Substitutions in a minibinder against a Plasmodiidae PPPDE peptidase

The starting design was a 73-residue minibinder, modelled with its first strand lying alongside a strand of a PPPDE peptidase from Plasmodiidae. Nothing was measured in the lab; every structure and outcome here was computed.

Target sequence: MSSNFMKNTEINAKKKKFPYCVVFTYLPYLSTFVPIIGHVGICTSSGVIHDFSSSYTISVDDMAFGEPLKYWQLDKKHFPLSITDEFFDEAIFKADEEFSKSRHNLIMNNCHHHVCMALNNLNYKGKRNWTPFKLVLNLFLHGHFVS

Starting binder: MPPEIRLRVRNNGVRYEFVRIDGRYYVRSLDSKSRLRPIDDAPGKEQFEYYLRRRPGPEDLEELVELARRVLR

In silico complex, binder last:
């Protein structure tokens, strides 16, 4: 049993701690017209935000376009039974490494793809085919506004 | 290999940007909009490369920030 996985899930927005979350904020121009599409990041087991913010650039605890407006905390039941916090964090770091070597493209290779790679590395919900569409849909179905 | 890799970090409200351009290493403060300052010492370069390739724990992040403070001051 993975008894130590997700032991501390407390959200603390004032300290910018969002353990095991996908986080979202608005893009200035695009979100005016398509408000469910914005900028996203993925948070470590300790709640630290990682995001692919521009070509060759990974941000850590410095989310692009401002502070999170919504968060979606991933559900423990949707992970493989043997998962650990170390494996969870490594899945994010592998996505960071891959995307730090990549050009940013709004359509083909953006912040959503970085988060999707992390979810795919985690096999979240038993899936390795996370896409920006699935990500955005899950974020708005399961996410909460930061109060 | 890309011509540059950037890592942006925040600590205690201060934002730093670490940059590797063509095998050279730099850091700047994003809040003060300082110029890129070179990281010239081998330990500092190794610390930045370690951070880029491995998961940072809280202690590793603090050490990276201390590197930034040392170079920028």
């Amino acid at each position: 049993m993975s008894s130590n996985f997700m032991k501390n899930t407390e959200i603390n927005a004032k300290k910018k701690k969002f353990p095991y979350c996908v986080v979202f904020t608005y893009l200035p121009y695009l979100s005016t017209f398509v408000p469910i599409i914005g900028h996203v990041g993925i948070c470590t087991s300790s709640g630290v935000i990682h995001d692919f913010s521009s070509s060759y650039t990974i941000s850590v605890d410095d989310m692009a376009f401002g502070e999170p407006l919504k968060y979606w905390q991933l559900d423990k039941k949707h992970f493989p039974l043997s998962i650990t916090d170390e494996f969870f964090d490594e899945a994010i770091f592998k996505a960071d490494e891959e995307f730090s070597k990549s050009r940013h493209n709004l359509i083909m290779n953006n912040c959503h793809h970085h988060v999707c790679m992390a979810l795919n590395n985690l096999n979240y919900k038993g899936k390795r085919n996370w896409t920006p569409f699935k990500l955005v849909l899950n974020l708005f179905l399961h996410g909460h506004f930061v109060s | 290999m890309p011509p540059e890799i950037r890592l942006r970090v925040r600590n205690n409200g201060v934002r730093y940007e670490f940059v590797r351009i063509d095998g050279r290493y730099y850091v700047r403060s994003l809040d003060s909009k300082s110029r890129l300052r070179p990281i010239d010492d081998a330990p500092g370069k190794e610390q930045f490369e370690y951070y880029l390739r491995r998961r940072p724990g809280p202690e590793d992040l603090e050490e990276l920030v201390e590197l930034a403070r040392r170079v920028l001051r």

Binder Arg6, Arg8 and Arg10 made backbone hydrogen bonds along target Tyr56, Ile58 and Val60, while binder Arg10 and Arg15 formed salt bridges with target Asp62. Binder Pro2, Arg55 and Pro56 also leaned on the target, at residues including the helical Phe93 and Lys101. Each trial made substitutions in the best binder so far, called the parent sequence.

In trial 1, Arg6→Met and Leu7→Phe made the predicted interaction far weaker than the starting design's. Arg6 had rested on target Thr57, and Leu7 had only grazed target Ile58 and Val60. The variant could not be placed reliably, so the failure could not be traced to particular contacts.

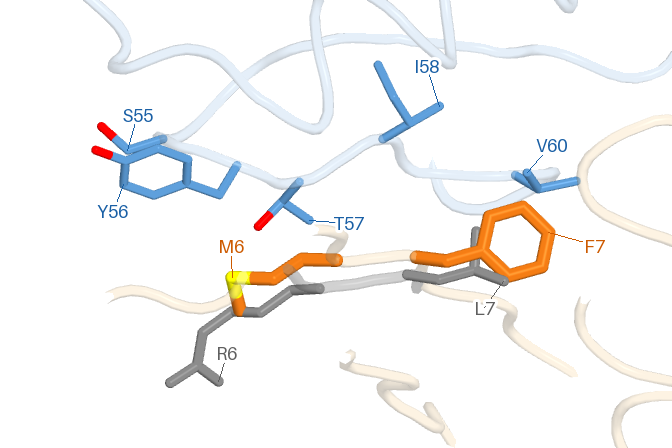
Arg6→Met and Leu7→Phe, with old side chains gray, new ones orange, and target residues including Tyr56, Thr57, Ile58 and Val60 blue. The close-ups each come from a single predicted structure, whose polar contacts are dashed; some don't hold up in repeat predictions, and the text doesn't count them.

With Val14→Met and Pro58→Ala in trial 2, the binder was predicted to bind more avidly. Neither position held a lasting target contact before or after, suggesting an indirect effect. The binder shifted, bringing its Ile5 onto target Ser100, its Leu7 onto target Ile58 and its Arg70 into a salt bridge with target Glu90, while its Arg55 left target Glu86. Both substitutions were carried forward.

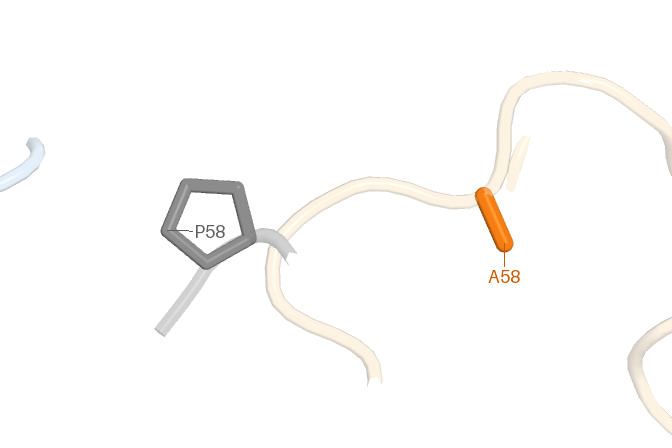
Pro58→Ala, with the old binder laid onto the new pose and no target residue near enough to draw.

Trial 3 modified the binder through Leu7→Phe and Pro56→Tyr, and its predicted affinity fell sharply. In the parent sequence, Leu7 sat against target Ile58 and Pro56 no longer had a steady partner. No dependable pose emerged; a phenyl ring may be too bulky beside the paired strands.

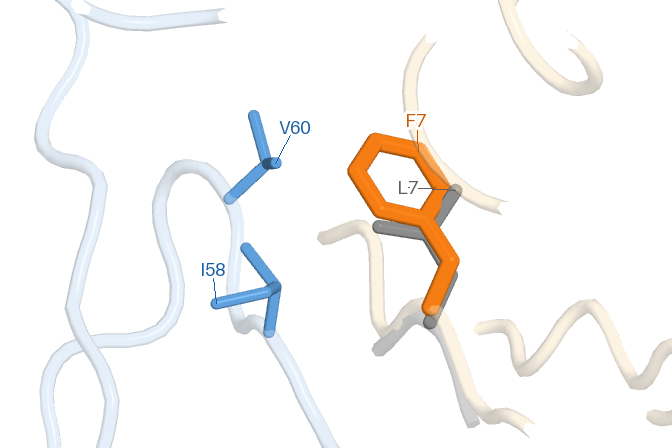
Leu7→Phe beside target Ile58 and Val60.

Relative to the parent sequence, Leu7→Phe and Leu67→Gln in trial 4 made the modelled interaction much weaker. Leu67, on the binder's second helix, had lain against target Phe93, an oily partner that polar glutamine would probably suit less well. The pose was uncertain, and the two effects could not be separated.

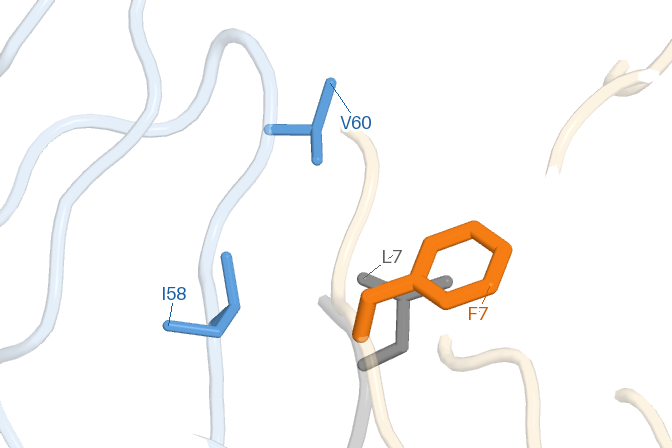
Leu7→Phe with target Ile58 and Val60.

With Arg6→Glu, Arg8→Glu and Leu67→Val in trial 5, the binder was expected to bind far less avidly. The arginines had covered target Thr57 and Ser59, and the variant found no convincing placement. Negative charges may be unwelcome near target Asp62, and the shorter valine may not reach target Phe93.

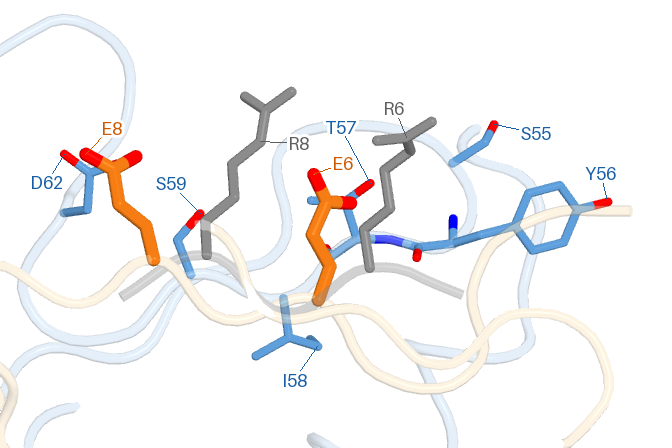
Arg6→Glu and Arg8→Glu, laid onto the earlier pose, near target Tyr56, Thr57, Ser59 and Asp62.

Trial 6 introduced Ile5→Arg alone, and predicted affinity dropped steeply. Ile5 had nestled against target Ser100. In this parent sequence, exchanging that compact hydrophobic side chain for a long charged one was enough to leave the binder without a reliable pose.

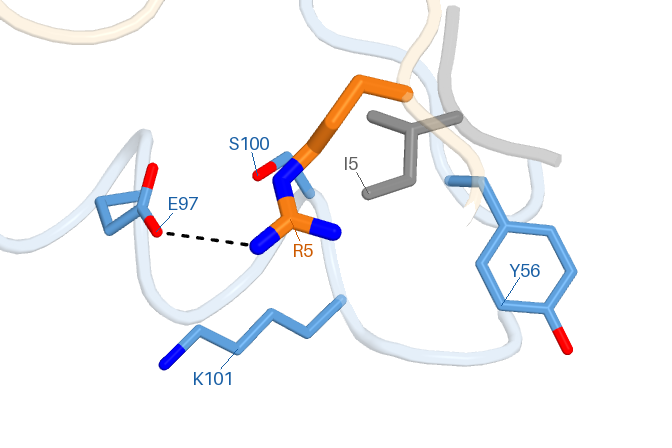
Ile5→Arg among target Tyr56, Glu97, Ser100 and Lys101.

In trial 7, Ile5→Phe and Leu7→Phe made the computed interaction far weaker. The original side chains had met target Ser100 and Ile58, respectively. Two rings on the same face of the strand may have crowded the interface, though the model was too uncertain to show it.

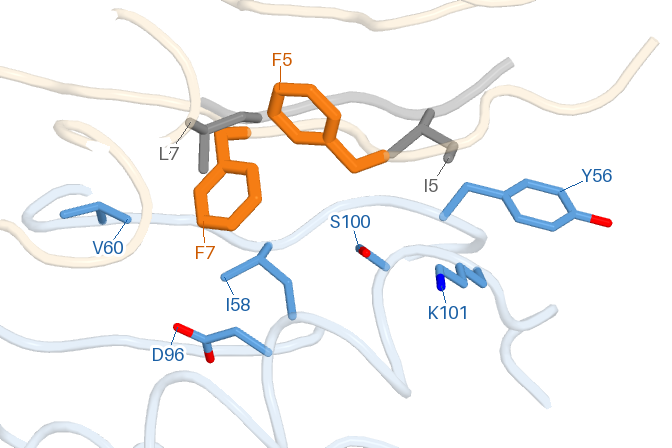
Ile5→Phe and Leu7→Phe near target Ile58, Val60, Asp96 and Ser100.

With Arg6→Ser, Arg15→Lys and Glu63→Ile in trial 8, the binder was predicted to bind much less avidly. Arg6 had touched target Thr57, Arg15 had paired with target Asp62, and Glu63 had lain on target Phe93 near the like-charged target Asp89. Any relief from removing that repulsion was apparently outweighed, but no trustworthy pose showed how.

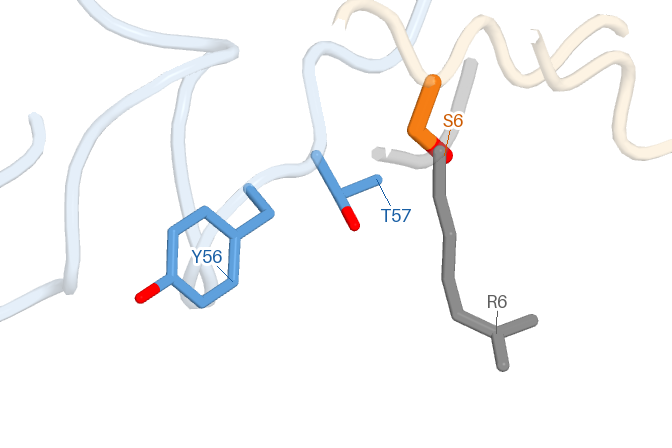
Arg6→Ser beside target Tyr56 and Thr57.

Trial 9 changed the binder through Tyr25→Leu, and its predicted affinity rose. Neither side chain at this third-strand position kept contact with the target, yet binder Leu7 and Val9 now met target Val60, and binder Ile5 reached target Lys101. Repacking within the binder may have seated the first strand better. Leu25 joined the parent sequence.

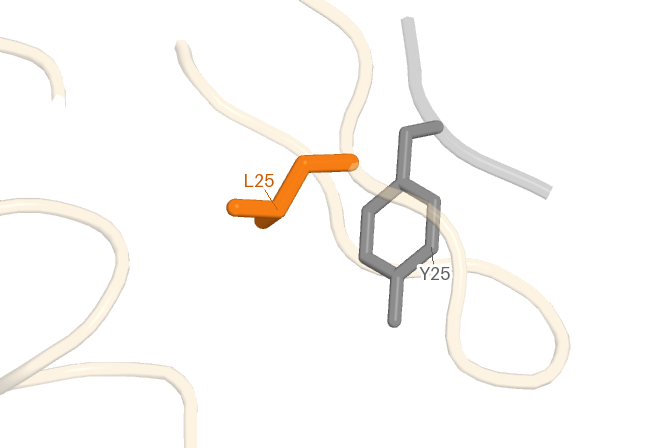
Tyr25→Leu, with no target residue close enough to draw.

In trial 10, Leu7→Ile, Arg15→His and Arg70→Tyr made the predicted interaction much weaker. The pose moved, Ile7 lay on target Ser100 instead of Ile58 and Val60, and His15 did not keep the salt bridge to target Asp62. Tyr70 retained arginine's contact with target Phe93 and added Glu90 and Lys94, which apparently could not compensate. The binder also lost contacts with target Lys101, and its Val71 left target Ile58.

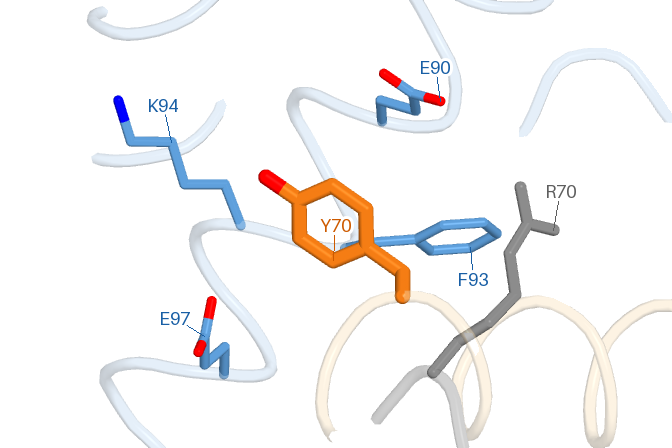
Arg70→Tyr with target Glu90, Phe93, Lys94 and Glu97.

With Ile5→Arg, Asn11→Arg and Tyr16→Phe in trial 11, the binder was expected to bind more avidly. Arg5 preserved isoleucine's packing against target Ser100 and Lys101 and added a hydrogen bond to Ser100; binder positions 11 and 16 had no lasting contacts either way. Since Ile5→Arg alone had fared badly in trial 6, its effect seemed to depend on the surrounding sequence, which now also included Leu25. All three substitutions were kept.

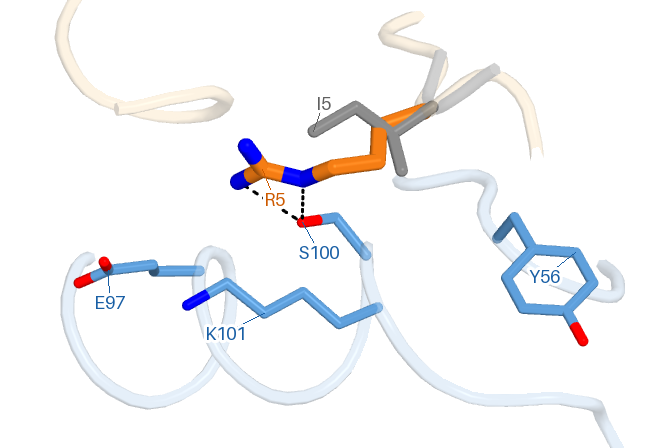
Ile5→Arg near target Tyr56, Glu97, Ser100 and Lys101.

Trial 12 brought in Arg5→Lys and Arg8→Leu, and modelled affinity fell. Lys5 still touched target Ser100 but lost the hydrogen bond and the contact with target Lys101. Leu8 maintained the backbone pairing and covered target Ser59 as well as Thr57. The contacts pointed toward the shorter lysine, although it was not tested alone.

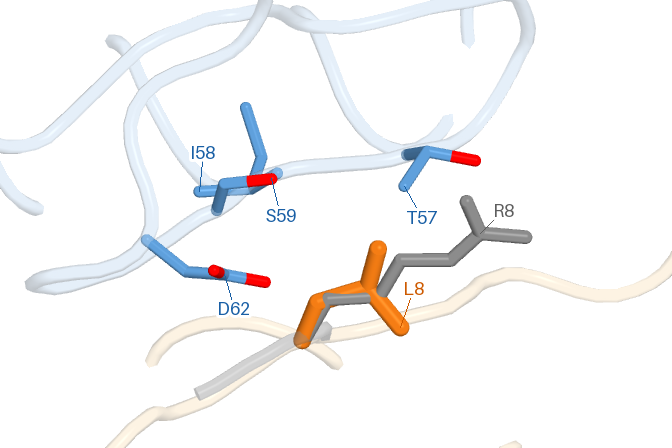
Arg8→Leu with target Thr57, Ile58, Ser59 and Asp62.

Relative to the parent sequence, Leu7→Ile and Val71→Gln in trial 13 made the predicted interaction far weaker. Binder position 7 switched from target Val60 to Ile58. On the second helix, Gln71 stayed on target Phe93 but gave up Ile58 and hydrogen-bonded to target Asp96. Binder Val9, Leu67 and Arg73 lost target Val60, Phe93 and Glu97, respectively, suggesting that the new polar bond was a poor trade for hydrophobic fit.

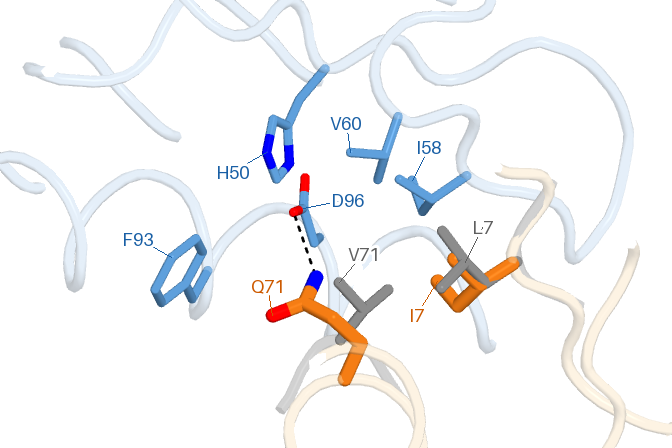
Val71→Gln and Leu7→Ile among target His50, Ile58, Val60, Phe93 and Asp96.

With Arg6→Lys and Arg54→Lys in trial 14, the binder was predicted to bind much as before. Lys6, also long and positive, reproduced the backbone bonds to target Tyr56 and Ile58 and the packing against Thr57. Binder position 54, on the first helix, had no steady partner in either form. Neither substitution was kept.

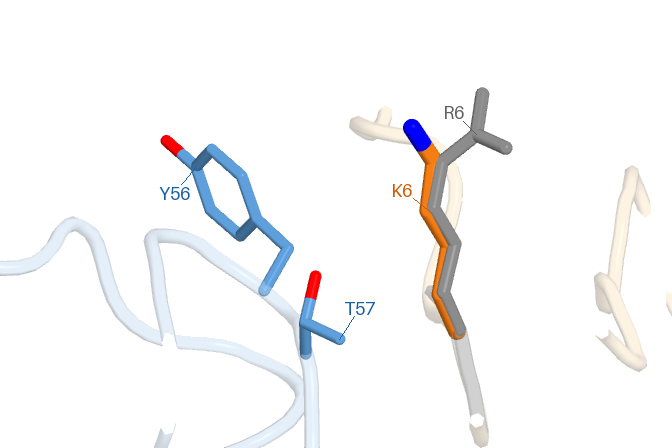
Arg6→Lys beside target Tyr56 and Thr57.

Trial 15 modified the binder through Arg5→Phe, Leu7→Phe and Glu66→Arg, and its computed affinity fell sharply. Phe5 could not make arginine's hydrogen bond and only brushed target Tyr56 and Ser100. Phe7 met target Ile58, Asp96 and Ser100 instead of Val60, while binder position 66 still lacked a steady contact. The binder shifted, perhaps to accommodate the rings, and its Arg15, Val71 and Arg73 lost their packing against target Asp62, Ile58 and Glu97.

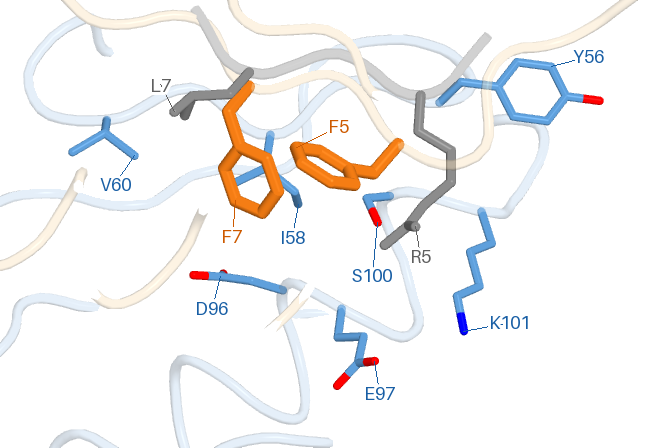
Leu7→Phe and Arg5→Phe near target Tyr56, Ile58, Val60, Asp96 and Ser100.

In trial 16, Arg11→Asn and Ala42→Glu left the predicted interaction about as strong as before. Neither the strand position nor the loop position engaged the target steadily, before or after. This suggested that Arg11 had mattered little in trial 11, though the parent sequence stayed unchanged.

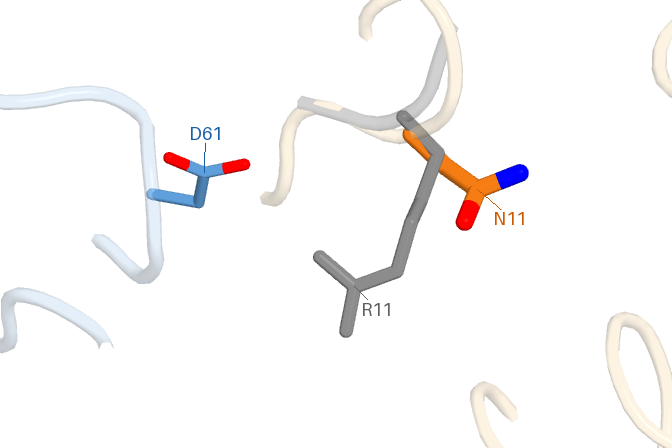
Arg11→Asn near target Asp61.

With Pro3→Arg and Pro56→Leu in trial 17, the binder was expected to bind more avidly. Pro3, in the opening loop, had rested on target Tyr56, whereas Arg3 had no lasting partner, and neither did binder position 56 in either form. The contacts did not explain the gain, though removing a proline may have steadied the first helix. Both substitutions were retained.

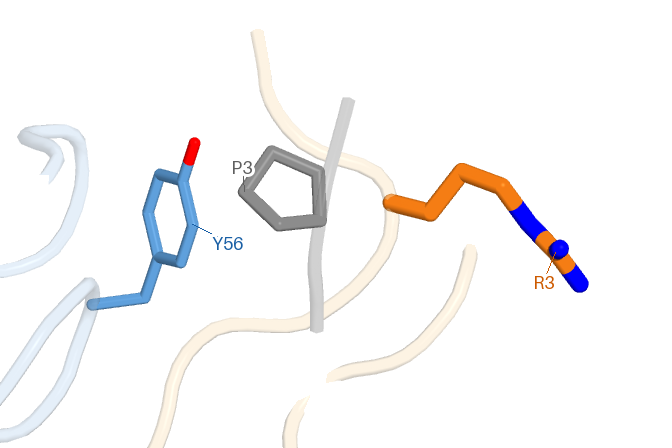
Pro3→Arg beside target Tyr56.

The best design came from trial 17 and was predicted to bind far better than the start. It carried Pro3→Arg, Ile5→Arg, Asn11→Arg, Val14→Met, Tyr16→Phe, Tyr25→Leu, Pro56→Leu and Pro58→Ala.

Final binder: MPRERRLRVRRNGMRFEFVRIDGRLYVRSLDSKSRLRPIDDAPGKEQFEYYLRRRLGAEDLEELVELARRVLR

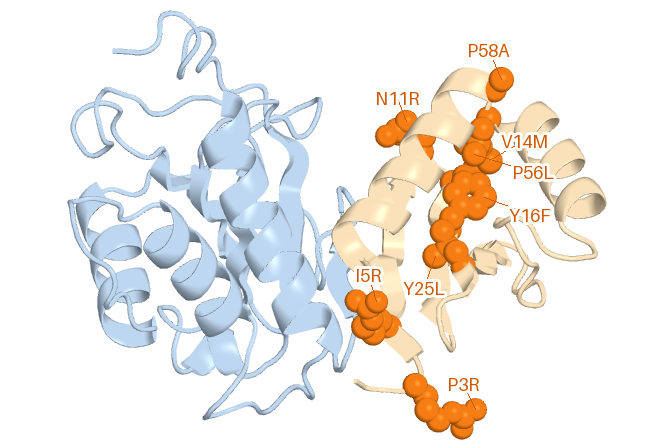
The final complex, with the target pale blue, the binder pale orange and side chains that differ from the start as orange spheres.

The predictions favored a binder strand whose positions 6, 8 and 10 paired with the backbone of target Tyr56 to Val60. Beside it, they favored aliphatic side chains, binder Leu7, Val9, Leu67 and Val71, over the hydrophobic patch of target Ile58, Val60 and Phe93. Arginines suited the acidic surroundings, with binder Arg15 at target Asp62 and binder Arg70 and Arg73 at target Glu90 and Glu97. Lysine appeared to serve equally at binder position 6, while Arg5 at target Ser100 was favored only in the later sequence. Every improvement included a substitution without steady target contact, so such positions also deserved attention.

The predictions disfavored every variant with phenylalanine or isoleucine at binder position 7, acids at 6 and 8, glutamine at 67 or 71, or a replacement for Arg15, although each of these was tried only alongside other substitutions.